# Design review: a minibinder against a bacterial Roadblock/LAMTOR2 domain-containing protein

The target was a bacterial Roadblock/LAMTOR2 domain-containing protein.

Target sequence: MSFEEILQSIVDDCGGGCGAALMGLDGVAIATASPSVGIAADDPLEGDVTNAGIEFGRILVEMTKASDSLGTGPLREAVISLARVTLIFHGVDEELILALALRPDGNLGKARYLIRRNLPGIRAEL

Starting binder sequence: GDAELERKMQALLQRLRKKYNLTDDQYQILARFVKRLFDVLKAGDPDGKAIELEIELAPGAEANQ

In silico complex, binder last:
Amino acid sequence: MSFEEILQSIVDDCGGGCGAALMGLDGVAIATASPSVGIAADDPLEGDVTNAGIEFGRILVEMTKASDSLGTGPLREAVISLARVTLIFHGVDEELILALALRPDGNLGKARYLIRRNLPGIRAEL
Amino acid sequence: GDAELERKMQALLQRLRKKYNLTDDQYQILARFVKRLFDVLKAGDPDGKAIELEIELAPGAEANQ
Repeated sequence: MSFEEILQSIVDDCGGGCGAALMGLDGVAIATASPSVGIAADDPLEGDVTNAGIEFGRILVEMTKASDSLGTGPLREAVISLARVTLIFHGVDEELILALALRPDGNLGKARYLIRRNLPGIRAEL
Repeated sequence: GDAELERKMQALLQRLRKKYNLTDDQYQILARFVKRLFDVLKAGDPDGKAIELEIELAPGAEANQ
């Protein structure tokens, strides 16, 4: 499966998925997905959420690269709850992060499960 | 507002410092990243209905000290 196909399955299966991206340090997504059912049309200018998600992702990847200086391992996960969206970031490797956007009433537990289940497939395609 | 976000940021930083037993130097590095994350929050979501940030890191070699 392609990165986009994997992301699509996560978005469509997690309940309340608004979008997903696989992103690197420079904020460039190498793959994205949007929900197949219903447009995320309640905010067609998801640009503000998308821009925030890009900036969060860049900072989190930098933090992962700084793990030696922090005395910790790499980022496993960050969850950011906002008024109109929940963002889940999960470390893929030292340079890549998976971002998933959910509606606030979305199923966070299922989203975490689907990401974890699909990480090996994503890593295998790198 | 800004005061509420500052309180949430400081609470997160203290939780992470305790959880990962960070030295002062490690804490300062983490704090700079977390502050940048909260700056994005201030720019992106002024509605402030519920703003929470949780971070999980893997253990590092020094976490066993």

All complexes described here were modeled, and the binding outcomes drawn from them are predictions, not measurements.

## Round 1: E56Y

The starting design served as the first parent. On its strand, Glu56 made backbone hydrogen bonds with target Arg76 and Glu77, salt-bridging the former while lying near the like charge of the latter. The E56Y variant was predicted to bind far more weakly than the parent. It could not be placed reliably on the target, perhaps because a rigid aromatic ring suited these charged surroundings poorly.

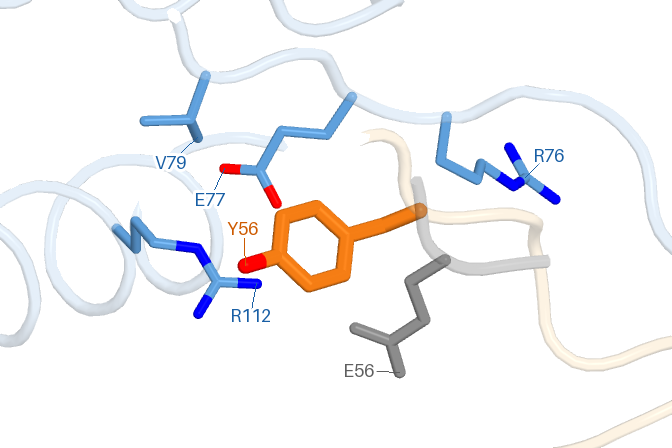
E56Y near target Arg76, Glu77, Val79 and Arg112, with the old side chain gray, the new one orange and target residues blue. These views use one predicted model apiece and draw its polar contacts as dashes; the text follows the consensus of the predictions, so the two can differ.

## Round 2: K49N and L53F

Binder loop residue Lys49 had no lasting target contact, while strand residue Leu53 rested against target Ile80. For predicted binding, K49N with L53F was about neutral, and the parent was retained. Asn49 also found no regular partner, and Phe53 still met target Ile80, suggesting that one hydrophobic side chain had simply stood in for another.

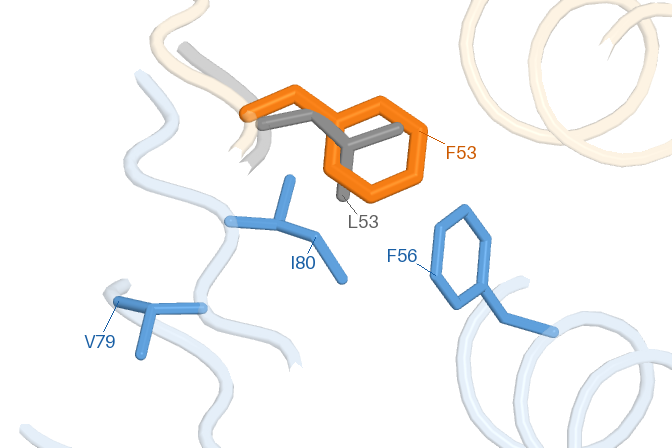
L53F with target Phe56, Val79 and Ile80.

## Round 3: Q26A and E54D

Gln26, in the binder's second helix, lay against target Leu70, and strand residue Glu54 made a backbone hydrogen bond with target Val79. Grafting Q26A and E54D onto the parent loosened its modeled grip, so both were dropped.

The binder shifted: Ala26 met target Met63, and the Asp54 backbone paired with target Ser81. Binder Ile29 moved from target Leu70 to Ile59 and Glu62. Binder Arg32 gained a salt bridge to target Glu62, but binder Phe33 lost target Glu62 and Met63. The altered strand pairing probably fitted less well, though neither change was tested alone.

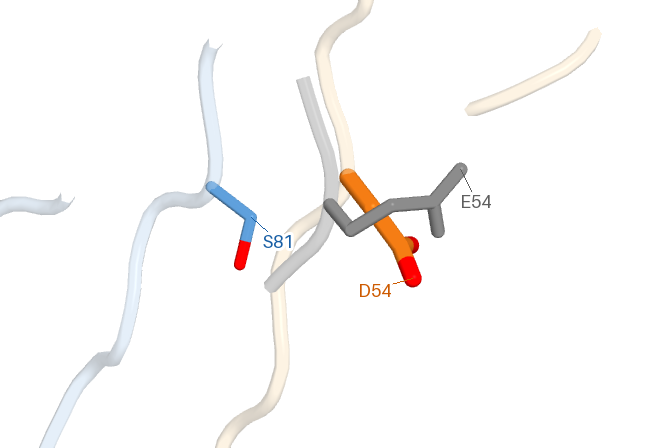
E54D near target Ser81, with the old binder superimposed on the new pose.

## Round 4: V40M, L53Y and L57G

Val40, in the binder's second helix, sat against target Ala52, Glu55 and Phe56. On the binder's strand, Leu53 met target Ile80, and Leu57 met target Thr72 and Leu75. The variant with V40M, L53Y and L57G was expected to bind far more weakly than the parent and was discarded. No dependable binding mode emerged. Crowding by methionine, burial of the tyrosine hydroxyl, or glycine's flexibility and missing side chain could each have contributed.

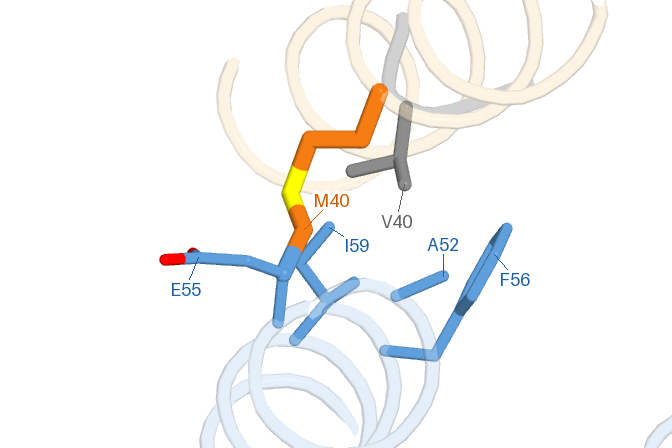
V40M with target Ala52, Glu55, Phe56 and Ile59.

## Round 5: L22D and G60N

Two binder loop residues, Leu22 and Gly60, only grazed target Thr72 and Gly73, respectively. For computed binding, L22D with G60N was severely detrimental, and the parent stood. The variant's position on the target was uncertain. Such faint contacts hardly explained the loss; a charge in place of leucine, or the loss of glycine's backbone freedom, may have disturbed the binder's own shape.

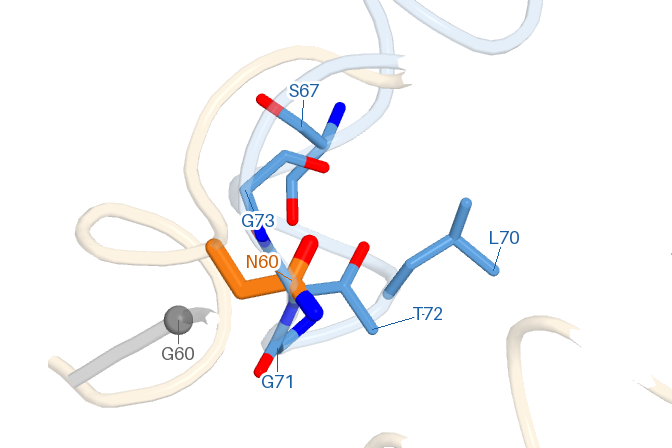
G60N near target Ser67, Leu70, Gly71, Thr72 and Gly73, with the variant superimposed on the earlier design's pose.

## Round 6: L30A

Leu30, in the binder's second helix, brushed target Met63 and Leu70. Introducing L30A improved the predicted grip on the target, and this variant became the parent. Ala30 kept only a light touch on target Leu70, while binder Leu57 gained packing against target Met63. The small, helix-friendly alanine may have let neighboring side chains settle more closely.

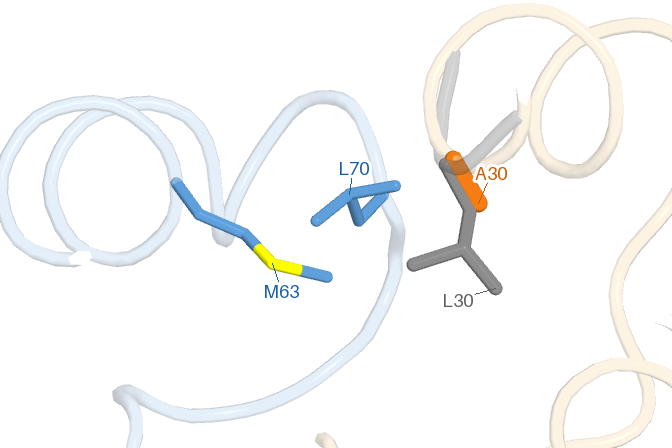
L30A with target Met63 and Leu70.

## Round 7: Q26G and L57E

Binder Gln26 contacted target Leu70, and binder Leu57 now nestled among target Met63, Thr72 and Leu75. The variant with Q26G and L57E was predicted to bind much more weakly than the parent and was set aside. It gave no trustworthy complex. Glutamate would be costly to bury in that largely nonpolar patch, and glycine could have destabilized the helix, but the effects were not separated.

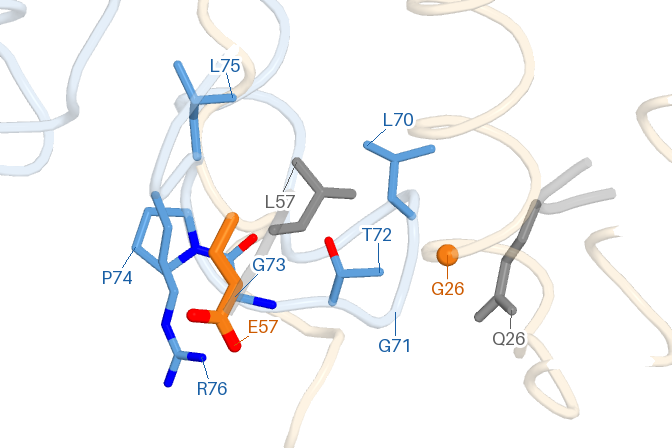
L57E and Q26G beside the target stretch from Leu70 to Arg76, with the variant superimposed on the earlier design's pose.

## Round 8: L22F, L53I and E62N

In the binder, Leu22 skimmed target Leu70 and Thr72, Leu53 rested on target Ile80, and loop residue Glu62 had no consistent partner. For modeled binding, the combination of L22F, L53I and E62N was beneficial, and all three entered the parent.

Phe22 packed against target Leu70, Ile53 held target Ile80, and Asn62 remained unengaged; binder Leu41 lost a contact with target Ile80. Fuller packing by the ring or isoleucine's preference for strands might have helped, though no single change could be credited.

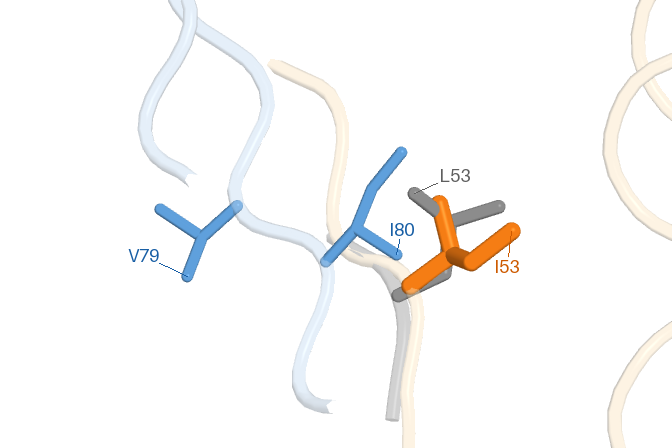
L53I with target Val79 and Ile80.

## Round 9: F22Y

F22Y added a hydroxyl to the binder loop ring that lay against target Leu70. This change greatly loosened the parent's predicted grip and was not kept. Tyr22 had no persistent target contact, and its neighbors rearranged. Binder Tyr20 lost target Thr72, binder Gln26 moved from target Leu70 to Thr72, and binder Ile29 left target Ser69 for Met63 and Ser67. The polar hydroxyl was probably hard to accommodate at this spot.

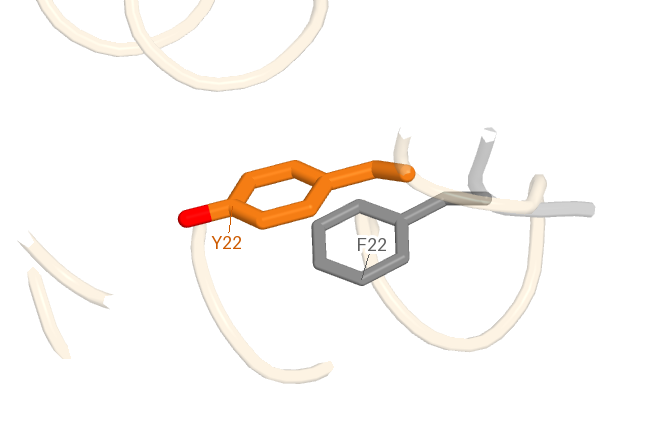
F22Y with the old binder superimposed on the new pose and no target residue near enough to draw.

## Round 10: F33Y

Phe33, in the binder's second helix, lay across target Glu62, Met63 and Ala66. The F33Y variant was expected to bind on par with the parent, which stayed in place. Tyr33 kept those contacts and added target Ile59, while binder Ala58 lost its packing against target Pro74. The ring likely did the same work with or without a hydroxyl.

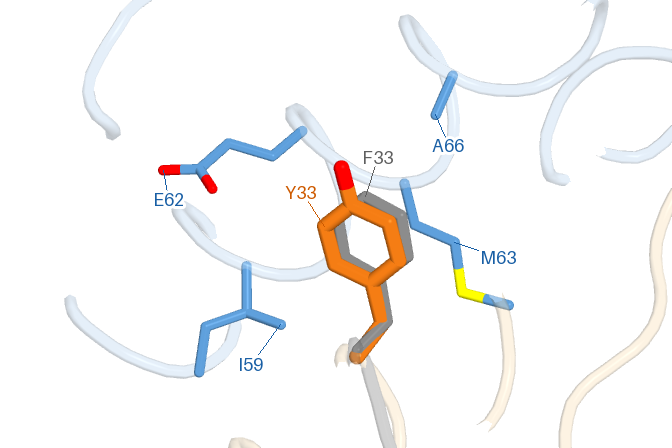
F33Y with target Ile59, Glu62, Met63 and Ala66.

## Round 11: F22V and I55T

Binder Phe22 leaned on target Leu70, and binder strand residue Ile55 made only glancing contact with target Leu75, Glu77 and Ala78. For predicted binding, F22V with I55T was strongly detrimental, and neither was retained. The binder had no well-defined placement. Both changes removed hydrophobic bulk, which may have supported the binder's fold as well as the interface.

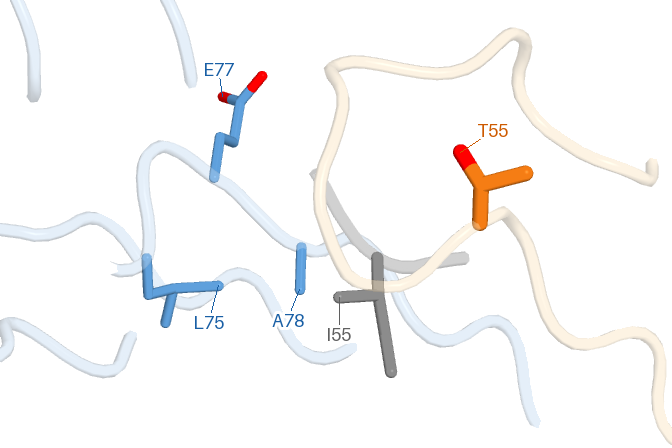
I55T with target Leu75, Glu77 and Ala78.

## Round 12: F22M

F22M replaced the binder ring touching target Leu70 with a flexible, nonpolar chain. Grafting it onto the parent left the modeled grip essentially unchanged, and Phe22 stayed. Met22 made no sustained target contact, so nonpolar character here probably mattered more than direct packing against target Leu70.

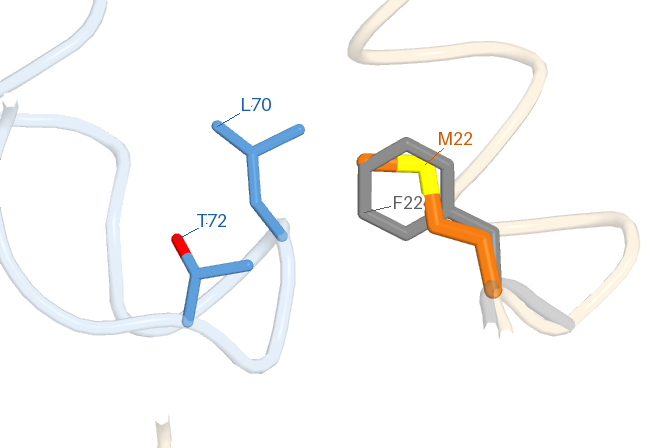
F22M with target Leu70 and Thr72.

## Round 13: F33W and L41F

Along the binder's second helix, Phe33 covered target Glu62, Met63 and Ala66, and Leu41 met target Phe56. The variant with F33W and L41F was predicted to bind more weakly than the parent and was dropped. Trp33 lost target Ala66, whereas Phe41 kept target Phe56 and also reached Ile80 and Leu82. Despite that wider reach, either larger side chain may have kept the helix from seating well.

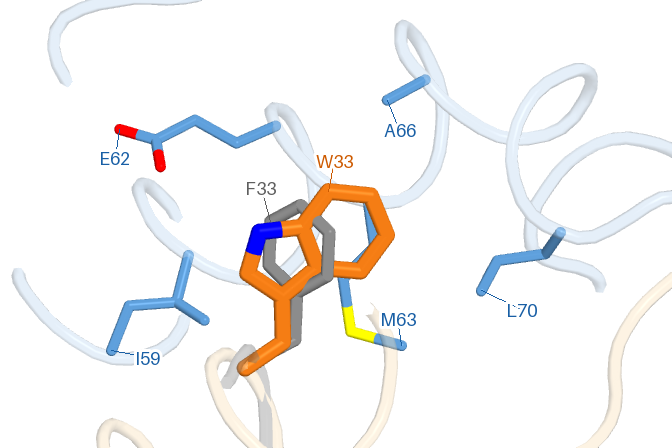
F33W with target Ile59, Glu62, Met63, Ala66 and Leu70.

## Round 14: A30L and E56R

Binder Ala30 grazed target Leu70, while binder Glu56 paired with the backbone of target Arg76 and Glu77 and salt-bridged the arginine. For computed binding, A30L with E56R was roughly neutral, and the parent was kept.

Leu30 again brushed target Met63 and Leu70. Arg56 preserved the backbone bonds, lost the salt bridge and packed against target Glu77, near the like charge of target Arg116. Binder Phe22 replaced binder Tyr20 against target Thr72. The salt bridge thus appeared dispensable. Arginine might even have offset a cost of restoring leucine, but it was not tested alone.

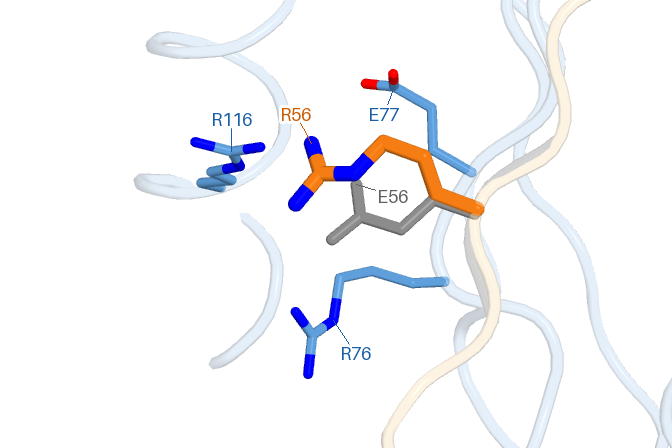
E56R with target Arg76, Glu77 and Arg116.

## Round 15: L41A and G44V

Toward the end of the binder's second helix, Leu41 contacted target Phe56, and Gly44 just reached target Asp48. Adding L41A and G44V greatly improved the predicted grip, making this variant the parent.

Ala41 still met target Phe56, and Val44 lightly touched target Asp48, Val49, Ala52, Leu82 and Arg84. Binder Asp45 newly packed against target Ala83 and hydrogen-bonded to its backbone. Moving bulk one turn along the helix may have seated its end better, although the two contributions were not separated.

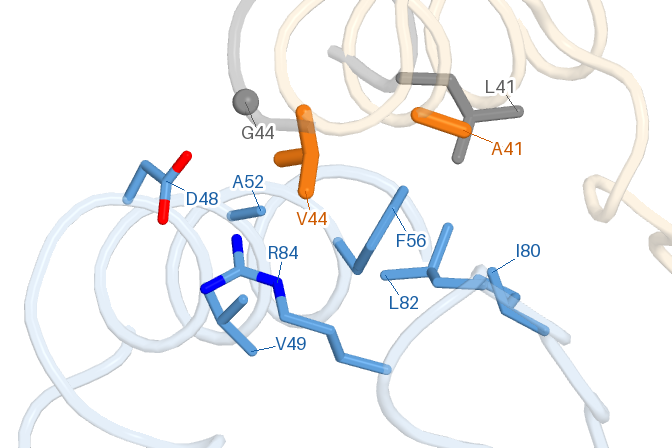
L41A and G44V with target Asp48, Val49, Ala52, Phe56, Ile80, Leu82 and Arg84.

## Round 16: N21G

Asn21, in the loop between the binder's helices, had no regular target contact. The N21G variant was expected to bind about as well as the parent and was not adopted. Gly21 was likewise unengaged, suggesting that this side chain contributed little.

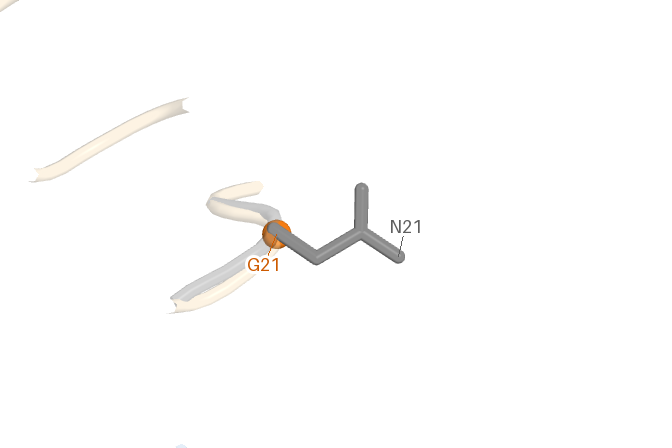
N21G, with no target residue near enough to draw.

## The final design

The best design came from round 15. It carried L22F, L30A, L41A, G44V, L53I and E62N, and its predicted binding was far better than that of the start, with a confidently modeled interface.

Final binder sequence: GDAELERKMQALLQRLRKKYNFTDDQYQIAARFVKRLFDVAKAVDPDGKAIEIEIELAPGANANQ

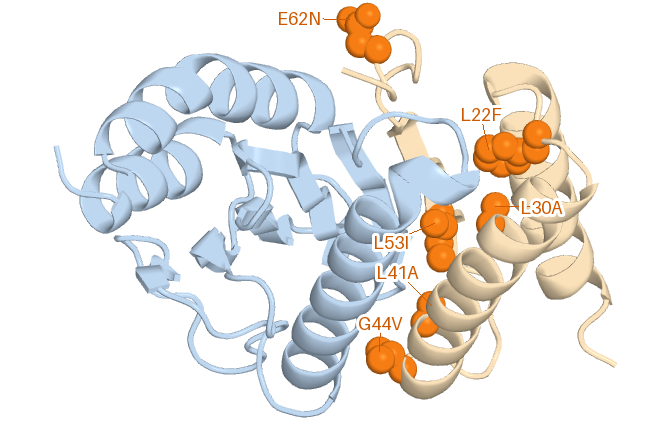
The final complex, with the target pale blue, the binder pale orange and side chains differing from the start as orange spheres.

## What this target wants from a binder

The predictions favored a helix laid across the target's largely hydrophobic helical face. Binder Ile29, Phe33, Leu37 and Val40 supplied nonpolar packing, with tyrosine also accepted at 33. Binder Arg36 salt-bridged target Glu62, while binder Gln26 and Asp45 hydrogen-bonded to the backbones of target Leu70 and Ala83. Alanine was favored at binder position 30, as was Ala41 together with Val44.

They also favored backbone pairing from binder Glu52, Glu54 and Glu56 to the target's strand, with a hydrophobic residue at 53 against target Ile80 and leucine at 57 against target Met63, Thr72 and Leu75. Phenylalanine or methionine suited binder position 22.

The clearest predicted liabilities were tyrosine at binder positions 22 and 56. On evidence from combined changes only, the models also disfavored glycine or glutamate at 57, trimming Gln26, reducing hydrophobic bulk at 22 and 55, and enlarging 33 and 41 together.